The target is an OmpA-like domain-containing protein from Shewanella.

Target sequence: MRILAVILMLMSVKSWANCDSNNDLGGISFDKNSSYFGKAASQVLDAILDPTAPGYLRLEFAINSNEGDEQLRQYNLWLAQRRIDRVREYLGNKGFAAPVVSLIRTAATDTSRNLQLVWCEESDSAPKSLVADR

Starting minibinder sequence: SEEQRRQTRNFRNDMRDFMREMMKKIEAAGGEEAERQLRKLMKIRRIQKREFEELLAEQAAAAQ

Structure prediction before any mutation:
């Protein structure tokens, strides 16, 4: 069991991967109150299994945290993380080999329950280093 | 329908897991805070169940 302490990617000091030139690979939607996804979402994920350039996959999910009830916000955050976890598991089971990072962000109003898939291309000086699990 | 039965099973699984995880945190907090959080947790369970049932009704109406 190897627990990697915080390993900083300090070896390539200045250049960070830049997702501004990335490709939006589309997204998958979830039903209200569900962390599971169906066949349509699986087909989207199957289409991205073989990246055409070096880089990493970013999973982005937005939640509306402006609602007043603390337990509702906690539930929505828990559900968002569960949705990300199921996608990570699916990709891992399918042999997706690129690093995967994830981000849950807040949105002020609209939540589409949509997990966005963004491919971040590696620059020629960016490290292909270890990615911490989240 | 079979699809709605699957959705209901998935919702029940998700809600069960959520409640279990939250109950562990509530028990760790203890005292009056635990009681207050439990009441709020049970309220959110009722609200989420109602919203799920409304979703199924909307889907049934749309499918015609």
């Amino acid at each position: 069991m190897r627990i990697l302490a915080v390993i900083l990617m300090l070896m390539s000091v200045k250049s960070w991967a830049n997702c501004d030139s990335n490709n939006d690979l589309g997204g998958i939607s979830f039903d209200k109150n569900s962390s599971y996804f169906g066949k349509a979402a699986s087909q989207v994920l199957d289409a991205i299994l073989d990246p055409t350039a070096p880089g990493y996959l970013r999973l982005e999910f937005a939640i509306n945290s402006n609602e007043g009830d603390e337990q509702l916000r906690q539930y929505n955050l828990w559900l968002a993380q569960r949705r990300i976890d199921r996608v990570r598991e699916y990709l891992g089971n399918k042999g997706f080999a690129a690093p995967v990072v994830s981000l849950i962000r807040t949105a002020a109003t609209d939540t589409s329950r949509n997990l966005q898939l963004v491919w971040c291309e590696e620059s020629d000086s960016a490290p292909k280093s270890l990615v911490a699990d989240r | 329908s079979e699809e709605q039965r699957r959705q209901t099973r998935n919702f029940r699984n998700d809600m069960r897991d959520f409640m279990r995880e939250m109950m562990k945190k509530i028990e760790a907090a203890g005292g009056e805070e635990a009681e207050r959080q439990l009441r709020k947790l049970m309220k959110i369970r009722r609200i989420q169940k109602r919203e799920f049932e409304e979703l199924l009704a909307e889907q049934a109406a749309a499918a015609q």

All structures and effects on binding described here are computed predictions, and none comes from a laboratory experiment.

What happens when we change glutamate 21 to lysine in the binder's first helix?

Result: In silico, this design greatly underperforms the starting sequence, which remains the incumbent, our best so far. Glu21 lies against the target's Trp78 and hydrogen-bonds to it, whereas the lysine version has no reliable predicted placement. Lysine cannot accept a hydrogen bond from the indole NH, which may explain the loss.

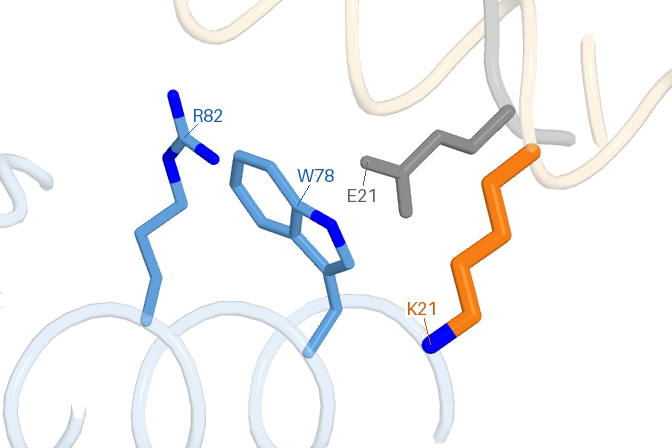
Glutamate 21 to lysine, with the old side chain in gray, the new one in orange and the target's Trp78 and Arg82 in blue. Each close-up shows one of several predicted models, with close polar atoms joined by dashes; only those that persist from model to model count as bonds in the text.

How does phenylalanine 52 to tyrosine, in the second helix, compare?

Result: It underperforms the incumbent by a wide margin in silico. Phe52 only grazes the target's Asn33, yet adding a hydroxyl leaves the binder's position uncertain. So faint a contact does not explain so large an effect.

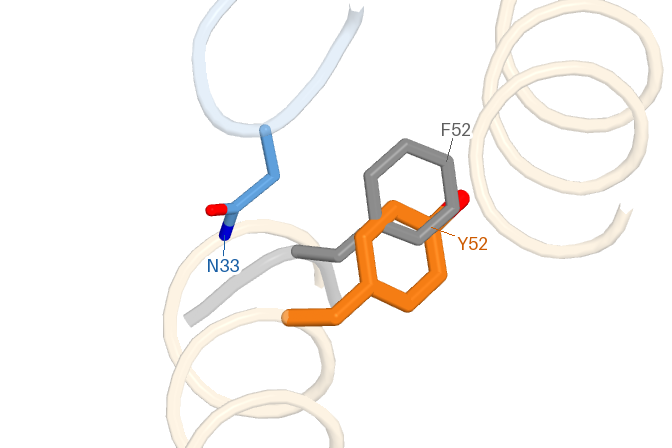
Phenylalanine 52 to tyrosine, beside the target's Asn33.

What if two first-helix neighbors change together, asparagine 13 to alanine and aspartate 14 to serine?

Result: The pair underperforms severely in silico. Asn13 merely brushes the target's Tyr36, but Asp14 hydrogen-bonds to the target's Ser35 at both backbone and side chain, rests against Tyr36 and Trp78, and forms a salt bridge with Arg86. No dependable complex emerges afterward. Short, neutral serine is the likelier cause, though the changes are not separated.

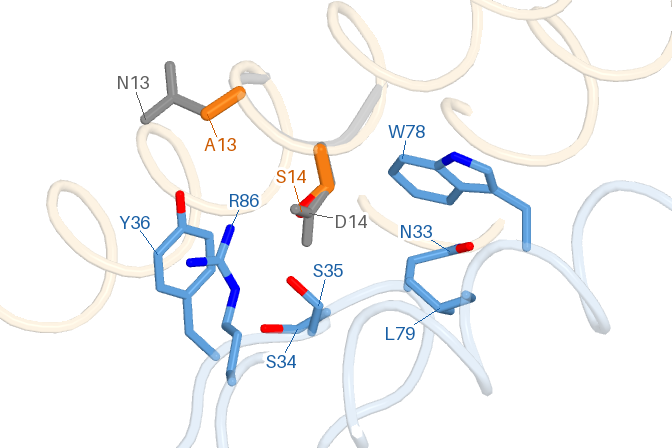
Asparagine 13 to alanine and aspartate 14 to serine, overlaid on the earlier pose near the target's Ser35, Tyr36, Trp78 and Arg86.

What comes of changing phenylalanine 11 to tyrosine and phenylalanine 18 to leucine, both in the first helix?

Result: In silico, the incumbent far outperforms this design. Phe11 ordinarily meets the target's Asn33, while Phe18 sits against its Tyr75 and Trp78. The variant cannot be placed with confidence. Leucine may lack the flat surface those aromatic rings favor, but the new hydroxyl at position 11 could also contribute.

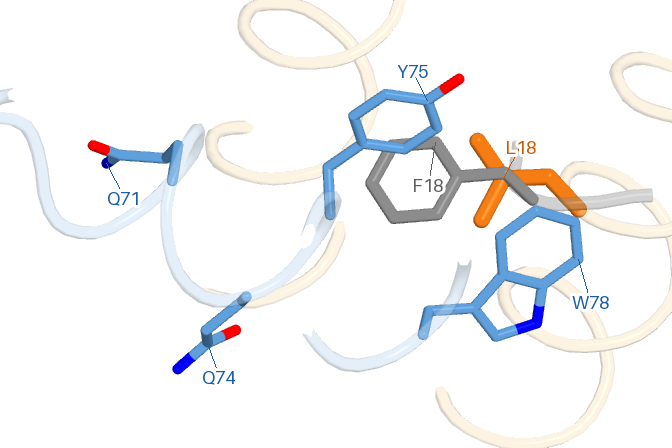
Phenylalanine 18 to leucine, facing the target's Tyr75 and Trp78.

Take a change in each helix, asparagine 13 to glutamate and glutamate 51 to alanine: what follows?

Result: This design underperforms in silico. It adds a charge near the target's Tyr36 and removes the carboxylate that pairs with the target's Lys32. Losing that salt bridge is a plausible cost, although the modelled arrangement is too doubtful to show new contacts.

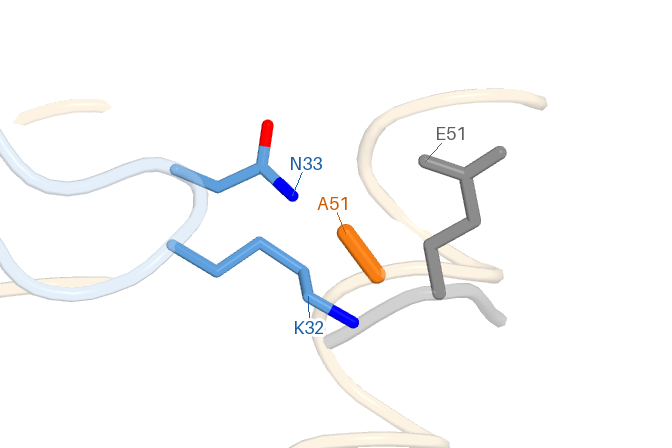
Glutamate 51 to alanine, near the target's Lys32 and Asn33.

How does the first helix respond to aspartate 14 to glutamate together with methionine 22 to glutamine?

Result: The combination underperforms heavily in silico, and no clear binding mode is predicted. Glutamate keeps the charge but reaches farther, perhaps too far to fit the target's Ser35 and Arg86. Glutamine also puts a polar amide where Met22 leans on the target's Gln74, so either change could be responsible.

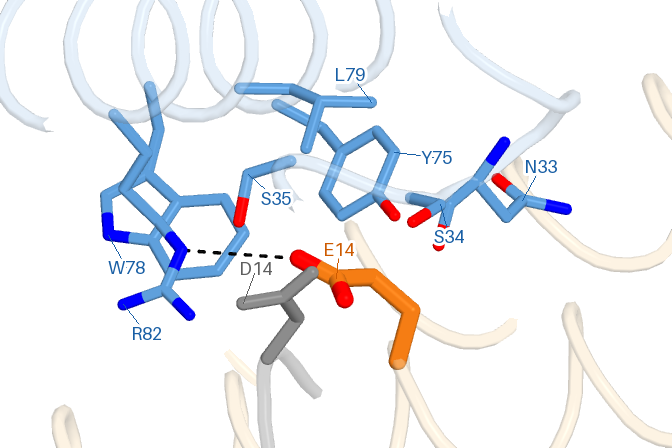
Aspartate 14 to glutamate, with the target's Ser35, Trp78 and Arg82 among the residues shown.

What about glutamine 59 to threonine, toward the end of the second helix?

Result: The incumbent outperforms it in silico. Gln59 hardly reaches the target's Asp31, and the variant's placement is unresolved, so contacts offer little explanation. Threonine branches close to the backbone and generally suits helices less well, which might matter here.

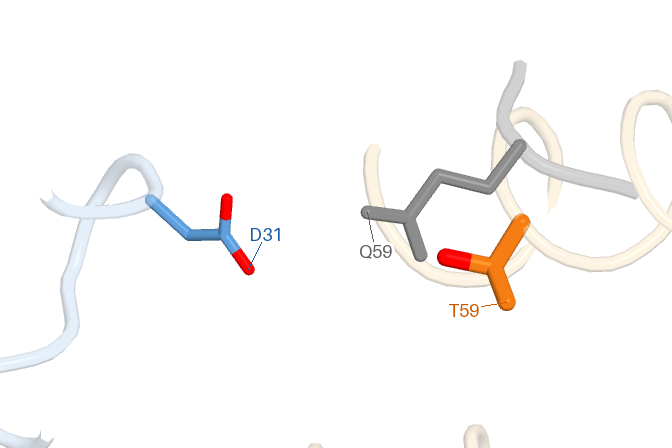
Glutamine 59 to threonine, superimposed on the earlier pose beside the target's Asp31.

What would you expect from phenylalanine 11 to methionine plus phenylalanine 18 to serine?

Result: In silico, the design underperforms by a long way. The rings that meet the target's Asn33, Tyr75 and Trp78 are gone, as is any trustworthy docking. Methionine retains some nonpolar bulk, but little serine probably cannot cover the aromatic patch. Their individual costs are unknown.

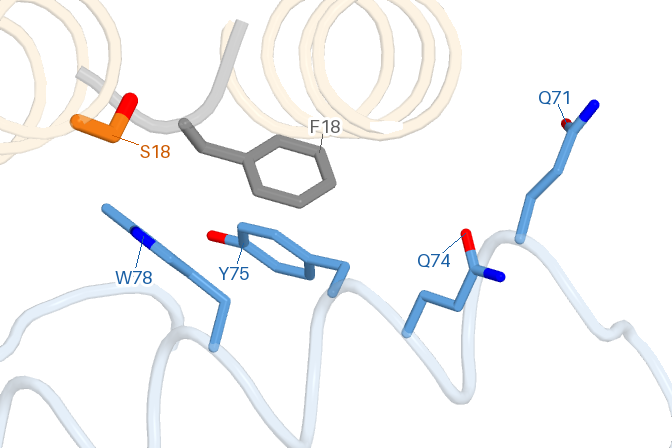
Phenylalanine 18 to serine, opposite the target's Tyr75 and Trp78.

Suppose we combine aspartate 14 to serine with leucine 55 to asparagine: how does that fare?

Result: It greatly underperforms in silico, with no settled position on the target. Leu55, in the second helix, only skims the target's Asp31 and Lys32. Both designs containing Ser14 suffer badly, which points toward the missing carboxylate and its bridge to the target's Arg86, without proving the case.

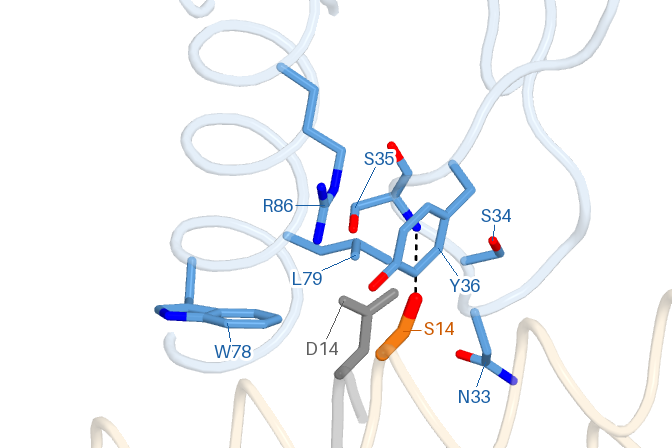
Aspartate 14 to serine, near the target's Ser35, Tyr36, Trp78 and Arg86.

Where do phenylalanine 18 to valine and leucine 41 to isoleucine take us?

Result: The incumbent outperforms this pair by a large margin in silico. Leu41, in the second helix, has no persistent target contact, and the new interface is uncertain. Valine may be too small to span the target's Tyr75 and Trp78, and both replacements are beta-branched, which could weaken the helices.

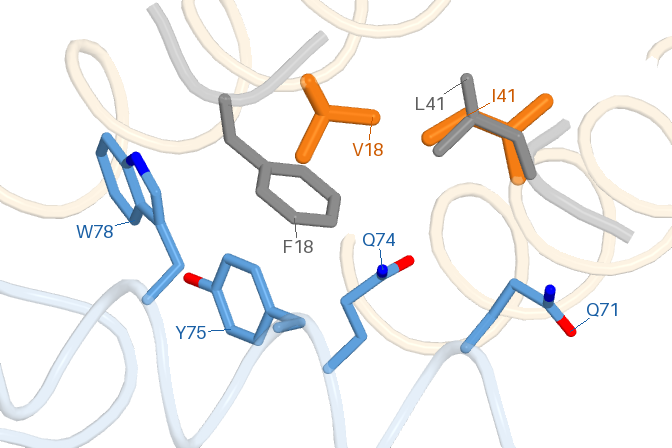
Phenylalanine 18 to valine and leucine 41 to isoleucine, laid over the earlier pose with the target's Gln71, Gln74, Tyr75 and Trp78.

And phenylalanine 18 to glutamine, paired with glutamine 59 to arginine?

Result: This design underperforms sharply in silico and yields no convincing complex. A polar amide replaces the ring against the target's Tyr75 and Trp78. Any attraction between Arg59 and the target's Asp31 apparently fails to compensate.

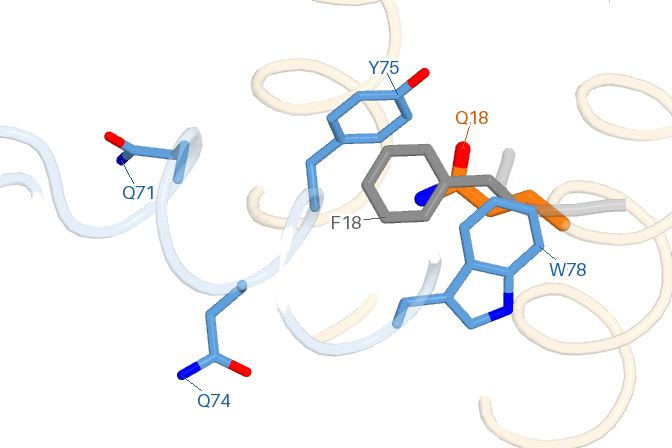
Phenylalanine 18 to glutamine, alongside the target's Tyr75 and Trp78.

What does aspartate 17 to tyrosine do in the first helix?

Result: In silico, it underperforms the incumbent. Asp17 nestles against the target's Trp78 and Arg82, forming a salt bridge with the arginine. Tyrosine's contacts cannot be read reliably, but giving up that charge pairing is a reasonable explanation.

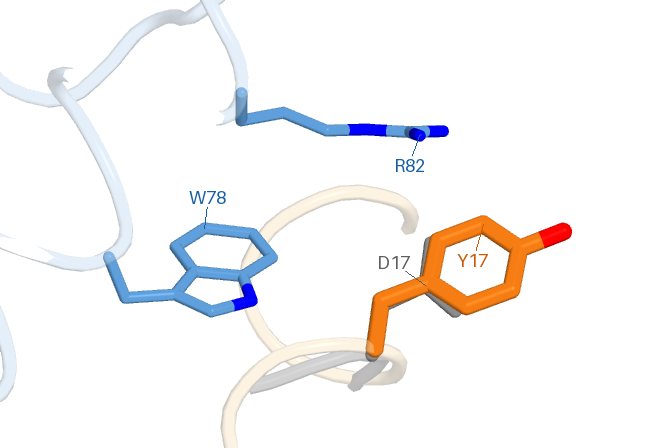
Aspartate 17 to tyrosine, next to the target's Trp78 and Arg82.

How does asparagine 13 to glutamate behave on its own?

Result: The single change underperforms in silico. A glancing contact with the target's Tyr36 becomes a hydrogen bond, and the binder's Asp14 gains a salt bridge to the target's Arg82, so the contacts do not account for the decline. This design does have a defined placement, unlike its counterpart with Ala51, suggesting that Glu51 helps position the binder.

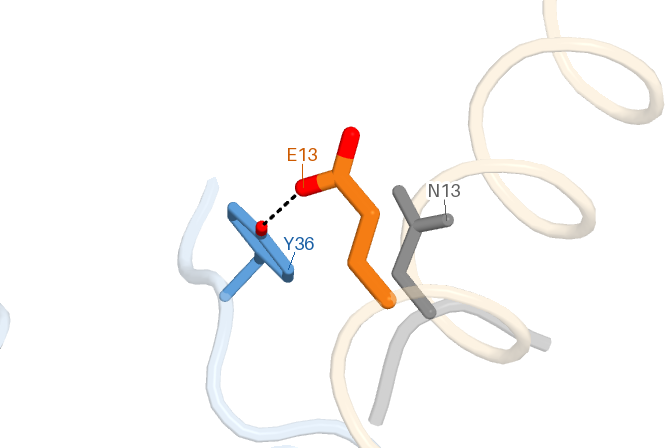
Asparagine 13 to glutamate, beside the target's Tyr36.

What happens with phenylalanine 52 to methionine?

Result: This design outperforms the starting sequence in silico and becomes the incumbent. Where Phe52 grazes the target's Asn33, Met52 lightly touches Lys32 as well. The binder's Asp14 also gains the bridge to the target's Arg82, though that was not enough in the previous design. A flexible chain may fit beside this loop more easily than the rigid ring of phenylalanine or tyrosine.

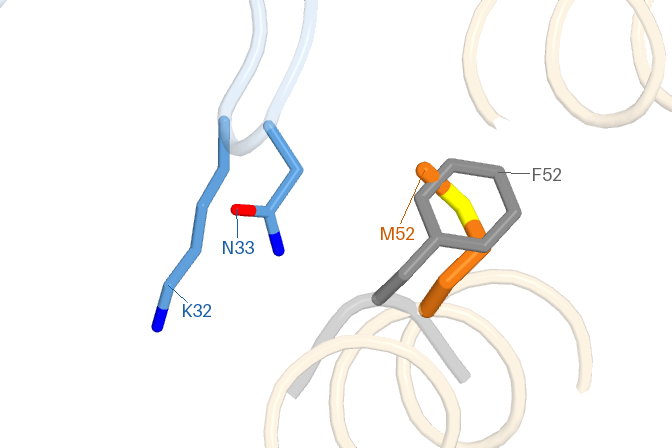
Phenylalanine 52 to methionine, by the target's Lys32 and Asn33.

With Met52 in place, what is the effect of glutamine 37 to methionine in the second helix?

Result: It underperforms the incumbent in silico, so Gln37 stays. Neither side chain keeps in contact with the target, leaving no explanation at the interface.

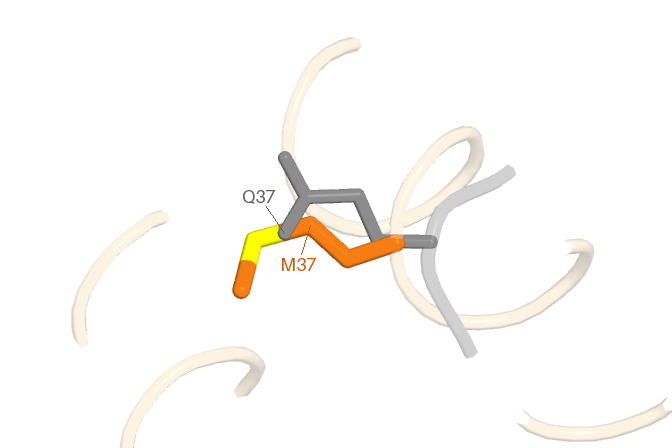
Glutamine 37 to methionine, with the old binder overlaid on the new pose and no target residue close enough to draw.

Farther along that helix, how about isoleucine 44 to phenylalanine?

Result: In silico, the design far outperforms the incumbent and takes its place. Ile44 rests on the target's Gln71 and Tyr75; Phe44 keeps both and reaches Leu72. Meanwhile, the binder's Lys40 loses its packing against the target's Gln71, and the binder's Gln48 gives up its hydrogen bond to Asn33 and close contact with Tyr75. The broader ring seems to cover the target helix well enough to outweigh those losses.

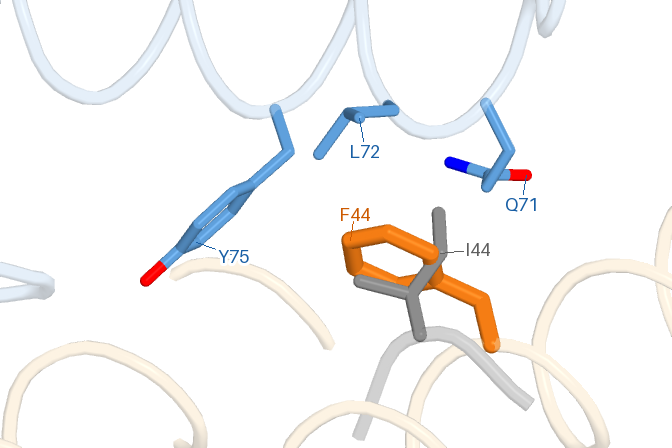
Isoleucine 44 to phenylalanine, with the target's Gln71, Leu72 and Tyr75.

Keeping Phe44 and Met52, what do we get from glutamine 4 to alanine and glutamine 48 to methionine?

Result: The pair outperforms the incumbent in silico, and both changes are kept. Position 4, in the first helix, has no lasting target contact either way. In the second helix, Gln48 only brushes the target's Asn33, Leu72 and Tyr75, whereas Met48 settles against Tyr75. With glutamine's hydrogen bond already gone, a nonpolar chain plausibly suits this spot, though Ala4 could also help by favoring the helix.

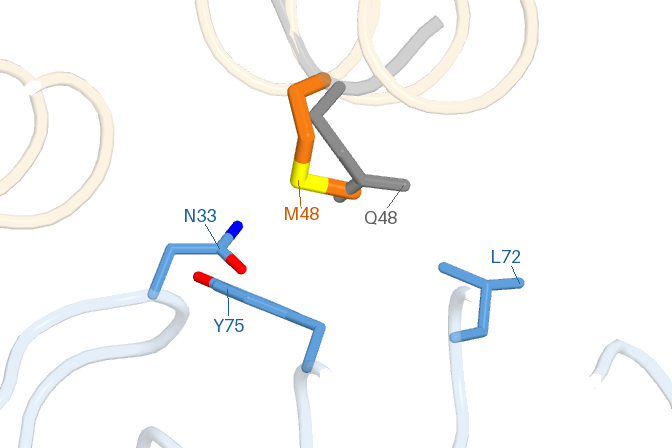
Glutamine 48 to methionine, near the target's Asn33, Leu72 and Tyr75.

The best design overall carries Ala4, Phe44, Met48 and Met52. It far outperforms the start in silico, with a confidently predicted interface.

Final sequence: SEEARRQTRNFRNDMRDFMREMMKKIEAAGGEEAERQLRKLMKFRRIMKREMEELLAEQAAAAQ

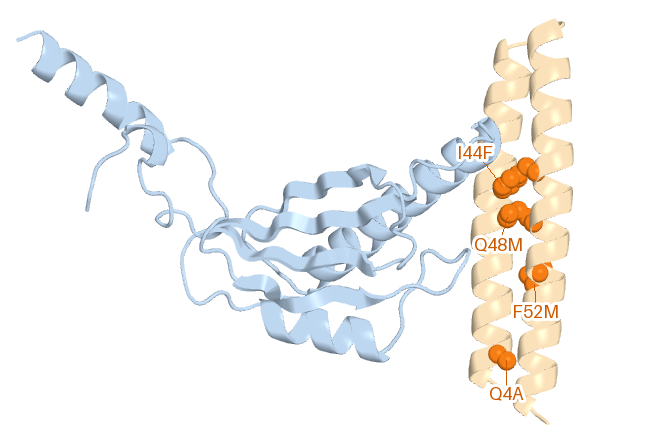
The whole final complex, with the target in pale blue, the binder in pale orange and the side chains that differ from the start as orange spheres.

What, then, does this target want from a binder? The predictions favor broad nonpolar side chains against its helical surface: binder Phe18 on the target's Tyr75 and Trp78, Phe44 across Gln71, Leu72 and Tyr75, and probably Met48 joining Met15 on Tyr75. Around that patch they favor well-placed carboxylates: binder Asp14 for the target's Ser35, Arg82 and Arg86, Asp17 for Arg82, Glu21 for Trp78, and probably Glu51 for Lys32. Beside the target's Asn33, the binder keeps Phe11, while position 52 does better with methionine than with either ring tried.

The predictions argue against reversing the charge at binder position 21 or trading it for a ring at 17. Every design that replaces Asp14 or Phe18 also fares far worse, although each carries a second change. An extra hydrogen bond is no guarantee of progress, as Glu13 shows. The modelled gains come with keeping the first helix's acidic and aromatic contacts while refining the nonpolar face of the second.